# Reshaping an antibody Fv against an AlpA family transcriptional regulator

How does an antibody grip a surface where greasy side chains, exposed backbone and positive charges lie side by side? That was the problem posed by this site on an AlpA family transcriptional regulator from Planctomycetota, since covering the nonpolar parts also takes water away from their polar neighbours.

Target sequence: MAETLSPLMIDASEAARLIGVSKATWARMDSAGKVPAPVRLSAGCIRWRFAELSAWCAVGCPSRVEWEAANEQGGPPR

Starting Fv: VH: QVQLQQSGPELVRPGVSVKISCKGSGHTSTSLAAHWVRQSHVKSLEWIGVILLLPDFTNYNQRFKGKATMTVDKSSSTAYLELARLTSEDSAIYYCSRNSRSSGGLLAYWGQGTTLTVSS VL: DIMLTQSPLSLPVSLGDQASISCRSSQGLVDSDGNTYLEWYLQKPGQSPKLLIYKASNRASGVPDRFSGSGSGTDFILKISRVEAEDLGVYYCFQTYDDISTFGGGTKLEIK

Folding the sequences together gives this model.
Amino acid sequence: MAETLSPLMIDASEAARLIGVSKATWARMDSAGKVPAPVRLSAGCIRWRFAELSAWCAVGCPSRVEWEAANEQGGPPR
Amino acid sequence: QVQLQQSGPELVRPGVSVKISCKGSGHTSTSLAAHWVRQSHVKSLEWIGVILLLPDFTNYNQRFKGKATMTVDKSSSTAYLELARLTSEDSAIYYCSRNSRSSGGLLAYWGQGTTLTVSS
Amino acid sequence: DIMLTQSPLSLPVSLGDQASISCRSSQGLVDSDGNTYLEWYLQKPGQSPKLLIYKASNRASGVPDRFSGSGSGTDFILKISRVEAEDLGVYYCFQTYDDISTFGGGTKLEIK
């Protein structure tokens, strides 16, 4: 099944802008496990799903560990 | 329209602490982060740091670690900057700033500034 | 910390002149994503700073097209093609390349 990459896959620069921090600060938050894990599309191509970030914000921005634990209960992402 | 309202001017003696507030209106969905910036009498701007309403995250300019403490009240969307053990070198205008989701730059909205005067 | 050095410190102009303001960084501001993390702000007398330029060359919303930013690596320039009275004030460059952001020392644009 062909899957179209959507404009809803955003890079670190766009994720940082949406949260209100610099890209460098976003990278520090990512390294500290403060945000959902990125999706690796290819070597050197790391993105976040906008829908996932939106859902994460809606439940109060839990840590990566807490976020992943909650999503394991809901089944695998598509 | 988004506005950032800061607490009024402070005139204090050396050695005390002050706490400056920054309350947002009309922008509950525009930014999760509050930035603090200082402007001294030499007209130099200095970035103090950033604090997020969510998640709990702070990043301080190293020059202000131990001097400045940033906090937030999530229920009122109010950011605070506390400055400890004040000296005359801390006299400055202190700004809060937030981005917006449509902004390309980091500091899109600015408060009116809070003038702190530390006199001996 | 990344140090930004602006020149000149004061730039007297006549209305209608072109003005150029320089900002030099102690290290490169281009990230692996190809973006350049430099911004320009204008502070008019008695006001808070206002965003003019982000990512070295992009004008913020509502900024007139007489303002242009350029530069690469460590050397950046803000140009004003035809100075107007509303452009007077102090211009600051600002880097967001590092997680500790820093400002330049400022350049005052003033009438001769």

All structures and effects on binding were computed, not measured. Binder residues are marked VH or VL, and unmarked residues belong to the target. Numbering runs sequentially along each chain. Each round began from the best design so far, called the template.

## Round 1: VH Leu106Ser

VH Leu106, in CDR-H3, rested against the target's loop residues Val21 and Ser22. The swap to serine was predicted to be severely damaging. No reliable pose emerged, perhaps because a small hydroxyl side chain could not replace leucine's nonpolar cover.

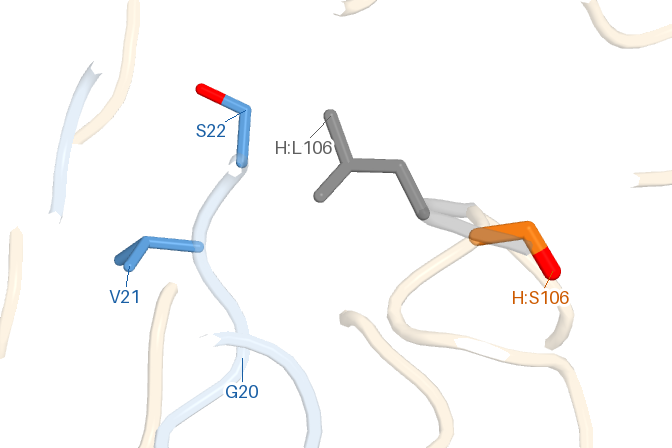
VH Leu106Ser is laid onto the earlier design's pose near Gly20, Val21 and Ser22, with the old side chain gray, the new one orange and target residues blue. Only one of the repeated predictions is pictured each time, with dashes for its possible hydrogen bonds; the description keeps to bonds found in a majority of the models.

## Round 2: VH Asn99Lys

In CDR-H3, VH Asn99 hydrogen-bonded to the backbone of Arg17 and touched Gly20. With lysine, the modelled interaction got weaker. Both residues remained in contact, but the hydrogen bond disappeared, suggesting that a short amide suited this backbone better than a long cation.

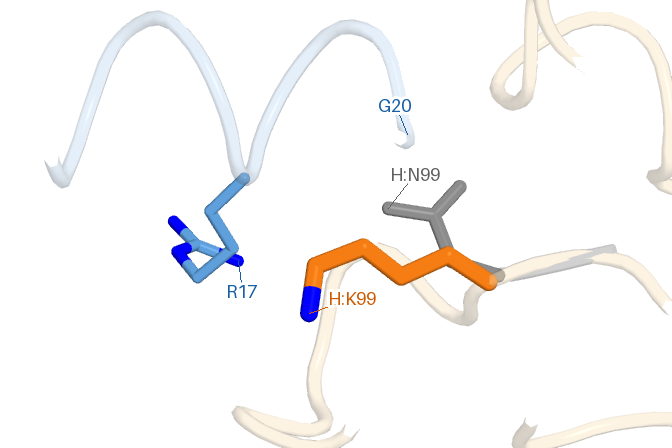
VH Asn99Lys is shown with Arg17 and Gly20.

## Round 3: VL Asp31Ile

VL Asp31 of CDR-L1 formed a salt bridge with Lys23. Isoleucine was predicted to be strongly deleterious. The complex could not be placed with confidence, plausibly because the lysine had been offered a hydrocarbon in place of a countercharge.

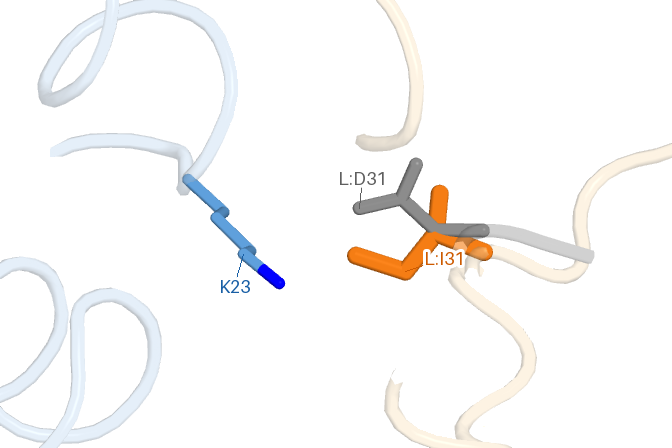
VL Asp31Ile is shown with Lys23.

## Round 4: VH Ala33Phe

VH Ala33 in CDR-H1 lay against Gly20. The phenylalanine variant was predicted to bind worse. Its ring found no partner beyond that glycine, so the added bulk probably hindered a close approach.

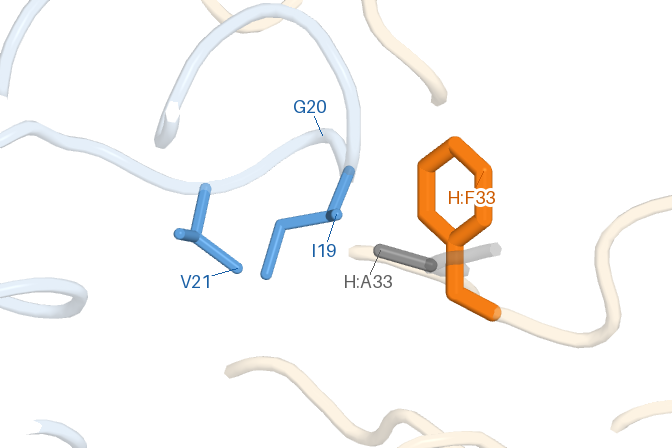
VH Ala33Phe appears beside Ile19, Gly20 and Val21.

## Round 5: VH Leu52Glu and VH Leu106Met

VH Leu52 in CDR-H2 contacted Ile19, Val21 and Met29, while VH Leu106 covered Val21 and Ser22. The double swap was far inferior by the score and gave no dependable pose. Putting glutamate among hydrophobic residues was the likelier cause, although neither swap was tested alone.

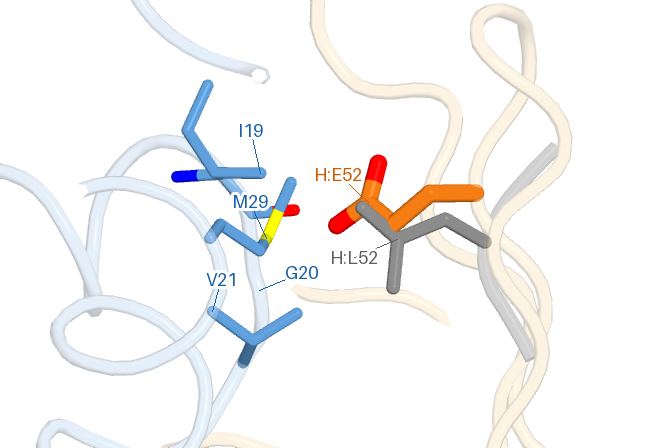
VH Leu52Glu appears with Ile19, Gly20, Val21 and Met29.

## Round 6: VL Tyr97Pro

VL Tyr97 in CDR-L3 only grazed Ala24. Proline was predicted to be deleterious, and the pose became uncertain. So slight a contact hardly explained this; proline may have distorted the loop.

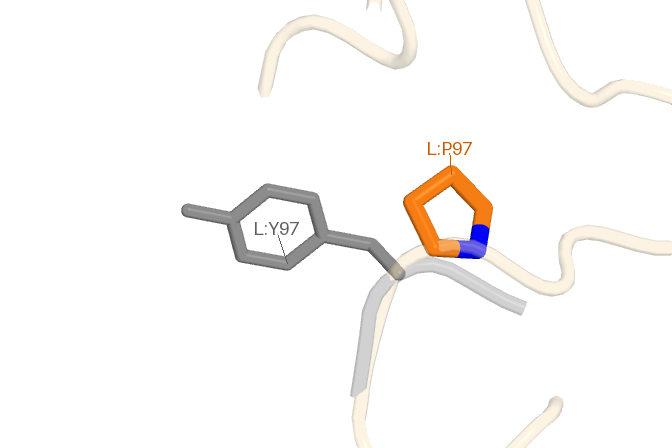
VL Tyr97Pro is shown with no target residue close enough to draw.

## Round 7: VH Ser102Trp

VH Ser102 in CDR-H3 made marginal contact with Arg17. Tryptophan weakened the modelled interaction and scarcely reached Arg17 either. Hydrogen bonds appeared from the VH Ser103 backbone to Arg17 and from VL Tyr37 to Ser13, but VH Leu106 lost Ser22. The ring may have shifted the loop without burying useful surface.

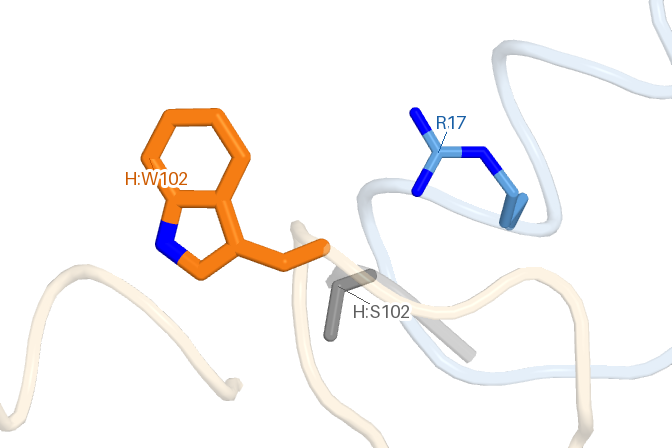
VH Ser102Trp is drawn with Arg17.

## Round 8: VL Asp99Ser

VL Asp99 in CDR-L3 touched Ala24 and formed a salt bridge with Arg28. Serine was predicted to be beneficial, and this variant became the template. It kept the Ala24 contact and gave up the bridge. Possibly that ion pair had never repaid the cost of stripping water from the carboxylate.

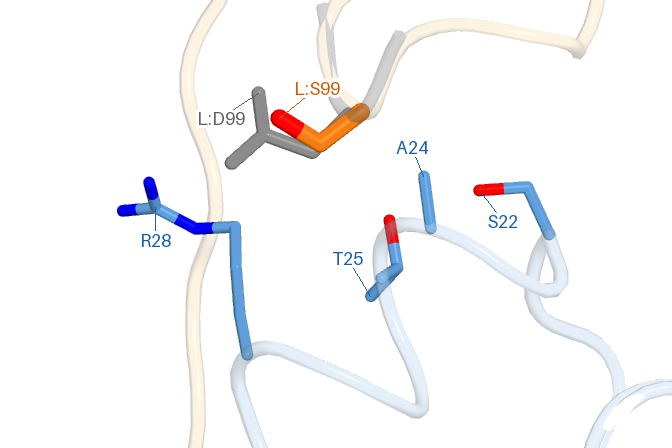
VL Asp99Ser is shown with Ser22, Ala24, Thr25 and Arg28.

## Round 9: VH Phe57Glu

The ring of VH Phe57, in CDR-H2, lay across the helical residues Thr25, Arg28 and Met29. With glutamate, the design was predicted to bind far worse. The acid retained Met29 and paired with Lys34, but VH Pro55 lost Met29 and Trp56, and VH Asp56 lost its backbone hydrogen bond to Lys34. A new salt bridge apparently could not compensate for the disturbed packing.

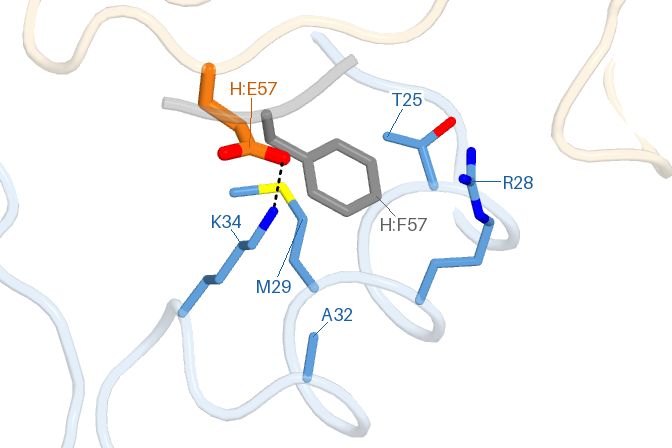
VH Phe57Glu appears with Thr25, Arg28, Met29, Ala32 and Lys34.

## Round 10: VH Phe57Thr

The same ring, spanning Thr25, Arg28 and Met29, was swapped for threonine. The result was inferior by the score. Threonine reached only Met29, VH Pro55 again lost Met29 and Trp56, and VH Leu52 lost Val21. CDR-H1 gained contact with Cys57 and a backbone hydrogen bond to Ile19, but the aromatic ring seemed necessary to seat CDR-H2 well.

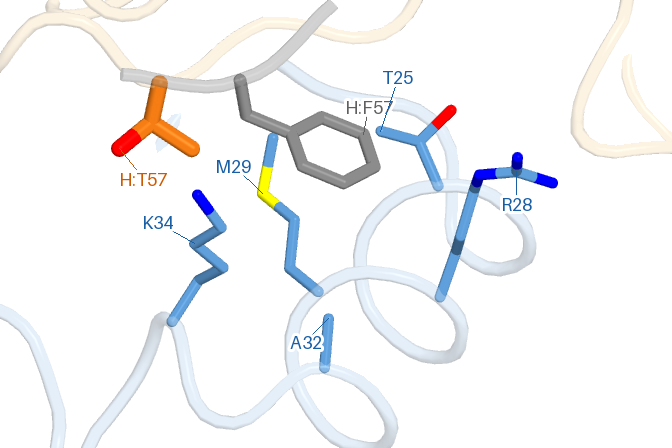
VH Phe57Thr appears with Thr25, Arg28, Met29, Ala32 and Lys34.

## Round 11: VH Ser31Pro and VL Ser99Arg

VH Ser31 in CDR-H1 brushed Ile19, and VL Ser99 touched Ala24. Together, the swaps were predicted to be damaging. The proline made no lasting contact, the arginine sat against Arg28, and VH Phe57 traded Thr25 for Lys34. Repulsion between the arginines was plausible, but could not be separated from any effect of the proline.

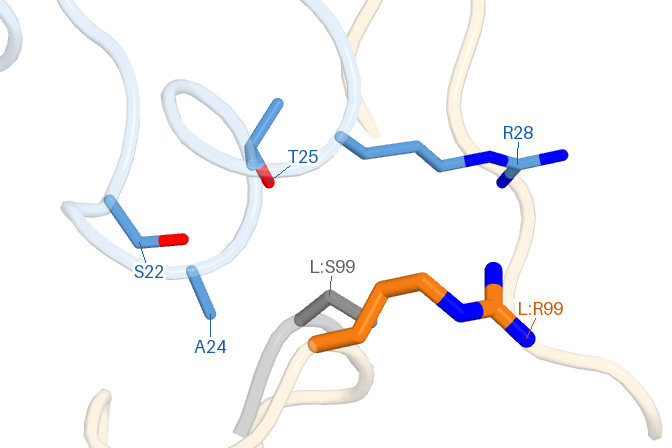
VL Ser99Arg is drawn with Ser22, Ala24, Thr25 and Arg28.

## Round 12: VH Leu54Asn

VH Leu54 in CDR-H2 leaned on Gly60 and Cys61. Asparagine was predicted to be roughly neutral, and the template kept leucine. Both contacts survived, suggesting that a similarly sized polar residue could serve here too.

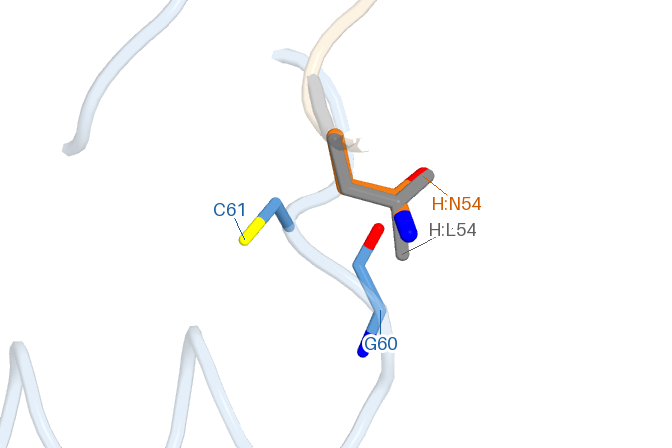
VH Leu54Asn is shown beside Gly60 and Cys61.

## Round 13: VH Asp56Lys

VH Asp56 in CDR-H2 hydrogen-bonded through its backbone to Lys34. Reversing the charge made the modelled interaction weaker. Only a glancing contact with Lys34 remained, although VH Ala33 gained a backbone hydrogen bond to Ile19. The lysines probably repelled each other.

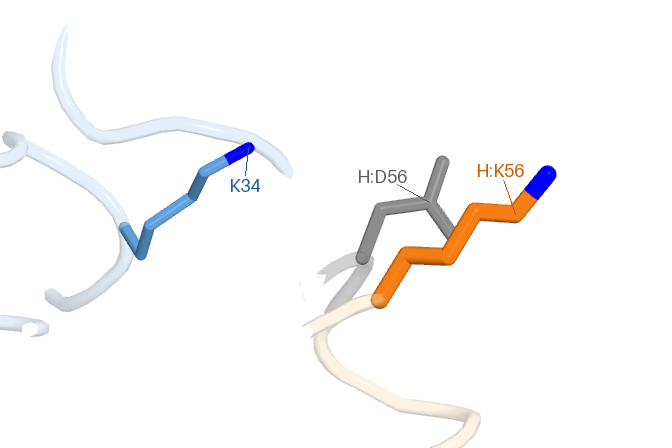
VH Asp56Lys is shown with Lys34.

## Round 14: VH Pro55Leu

VH Pro55 in CDR-H2 nestled against Met29, Trp56 and Cys61. Leucine was predicted to be advantageous and was carried forward. It touched Met29, Lys34 and Cys61, and new hydrogen bonds linked the VH Ser103 backbone to Arg17 and VL Ser99 to Arg28. Meanwhile VH Leu54 lost Gly60, VH Phe57 lost Arg28, and VH Asn99 lost its bond to the Arg17 backbone. A larger side chain on a freer backbone may have let the whole interface resettle.

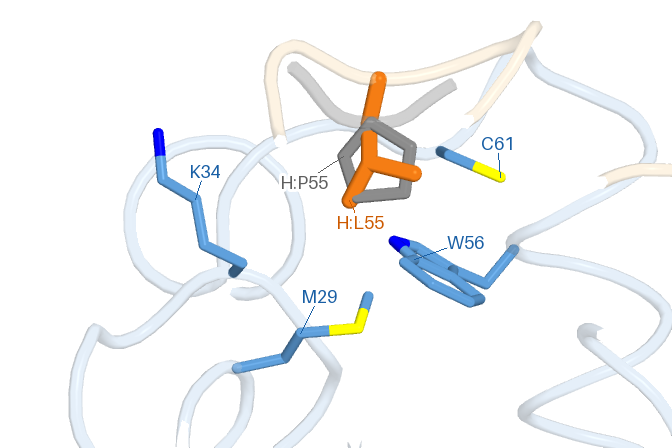
VH Pro55Leu appears with Met29, Lys34, Trp56 and Cys61.

## Round 15: VH Leu106Trp

In this template, VH Leu106 contacted Val21. Tryptophan was predicted to be highly deleterious and left no trustworthy pose. Taken with the serine result, this suggested a space that needed nonpolar filling but could not hold a broad, rigid ring.

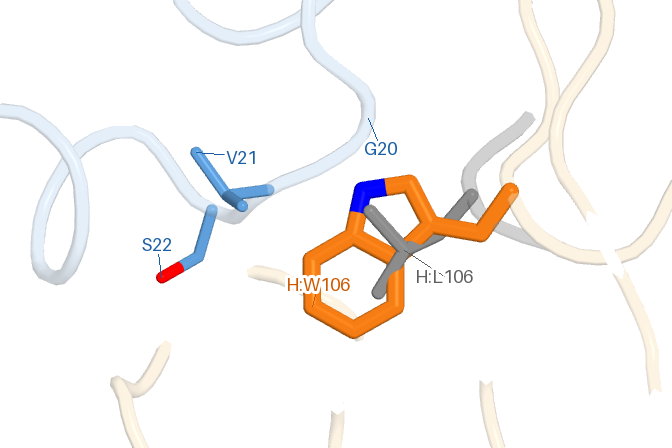
VH Leu106Trp is drawn near Gly20, Val21 and Ser22.

## Round 16: VL Ser99Asp

VL Ser99 now touched Ala24 and hydrogen-bonded to Arg28. Restoring aspartate gave a design inferior by the score, even though it recovered the salt bridge and contacted both Ala24 and Thr25. This agreed with round 8 and with the idea that charge here cost more than it returned.

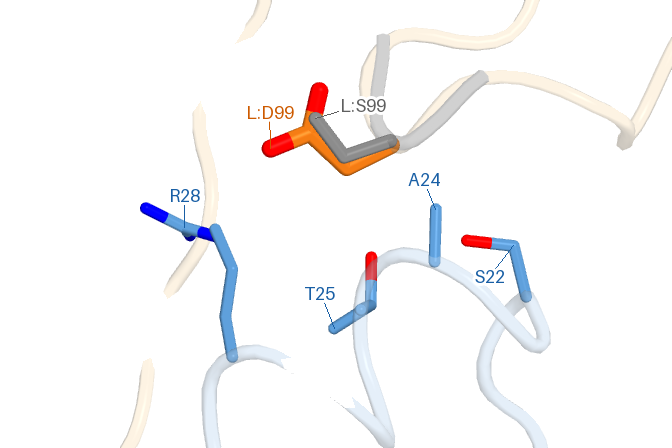
VL Ser99Asp is shown with Ser22, Ala24, Thr25 and Arg28.

## Round 17: VH Leu55Met and VH Leu106Met

VH Leu55 lay against Met29, Lys34 and Cys61, and VH Leu106 against Val21. With both methionines, the design was predicted to bind better and became the template. VH Met55 added Trp56, and VH Met106 added Ser22. VH Phe57 also reached Lys34 and the VL Asp98 backbone bonded to Ser22, while VH Asp56 lost its bond to Lys34. Flexible, unbranched chains may have followed the surface more closely, though neither swap could be credited alone. The result also strengthened the suspicion against glutamate in round 5.

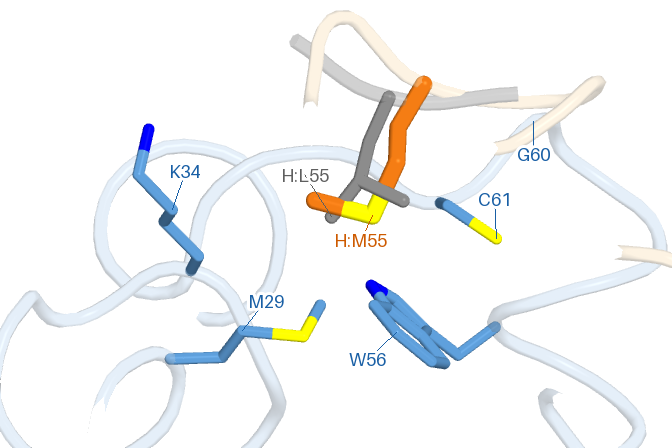
VH Leu55Met appears with Met29, Lys34, Trp56, Gly60 and Cys61.

## The resulting design

The round 17 design was the best overall. It carried VH Pro55Met, VH Leu106Met and VL Asp99Ser, and was predicted to bind far better than the starting Fv, in a confidently modelled pose.

Final Fv: VH: QVQLQQSGPELVRPGVSVKISCKGSGHTSTSLAAHWVRQSHVKSLEWIGVILLLMDFTNYNQRFKGKATMTVDKSSSTAYLELARLTSEDSAIYYCSRNSRSSGGMLAYWGQGTTLTVSS VL: DIMLTQSPLSLPVSLGDQASISCRSSQGLVDSDGNTYLEWYLQKPGQSPKLLIYKASNRASGVPDRFSGSGSGTDFILKISRVEAEDLGVYYCFQTYDSISTFGGGTKLEIK

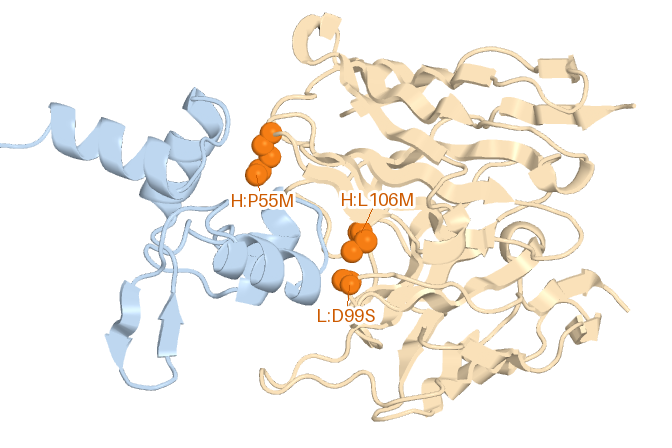
The whole final complex is shown with the target pale blue, the binder pale orange and side chains that differ from the start as orange spheres.

## What this target wants from a binder

The predictions favored a nonpolar CDR-H2 surface around Met29, built from leucine at VH 52, a flexible hydrophobic residue at VH 55 and phenylalanine at VH 57. Nearby, VH 54 accepted either leucine or asparagine. Along the loop from Gly20 to Ser22, they favored closely matched sizes: a small residue at VH 33, a short amide at VH 99, and leucine or methionine at VH 106.

Charge preferences were local. Aspartate was favored at VL 31, facing Lys23, and over lysine at VH 56, near Lys34, yet neutral serine was preferred at VL 99, beside Arg28. The predictions argued against acids in the hydrophobic patch, cations near the target's basic residues, proline at VL 97, serine at VH 106, and bulky rings at VH 33, 102 or 106.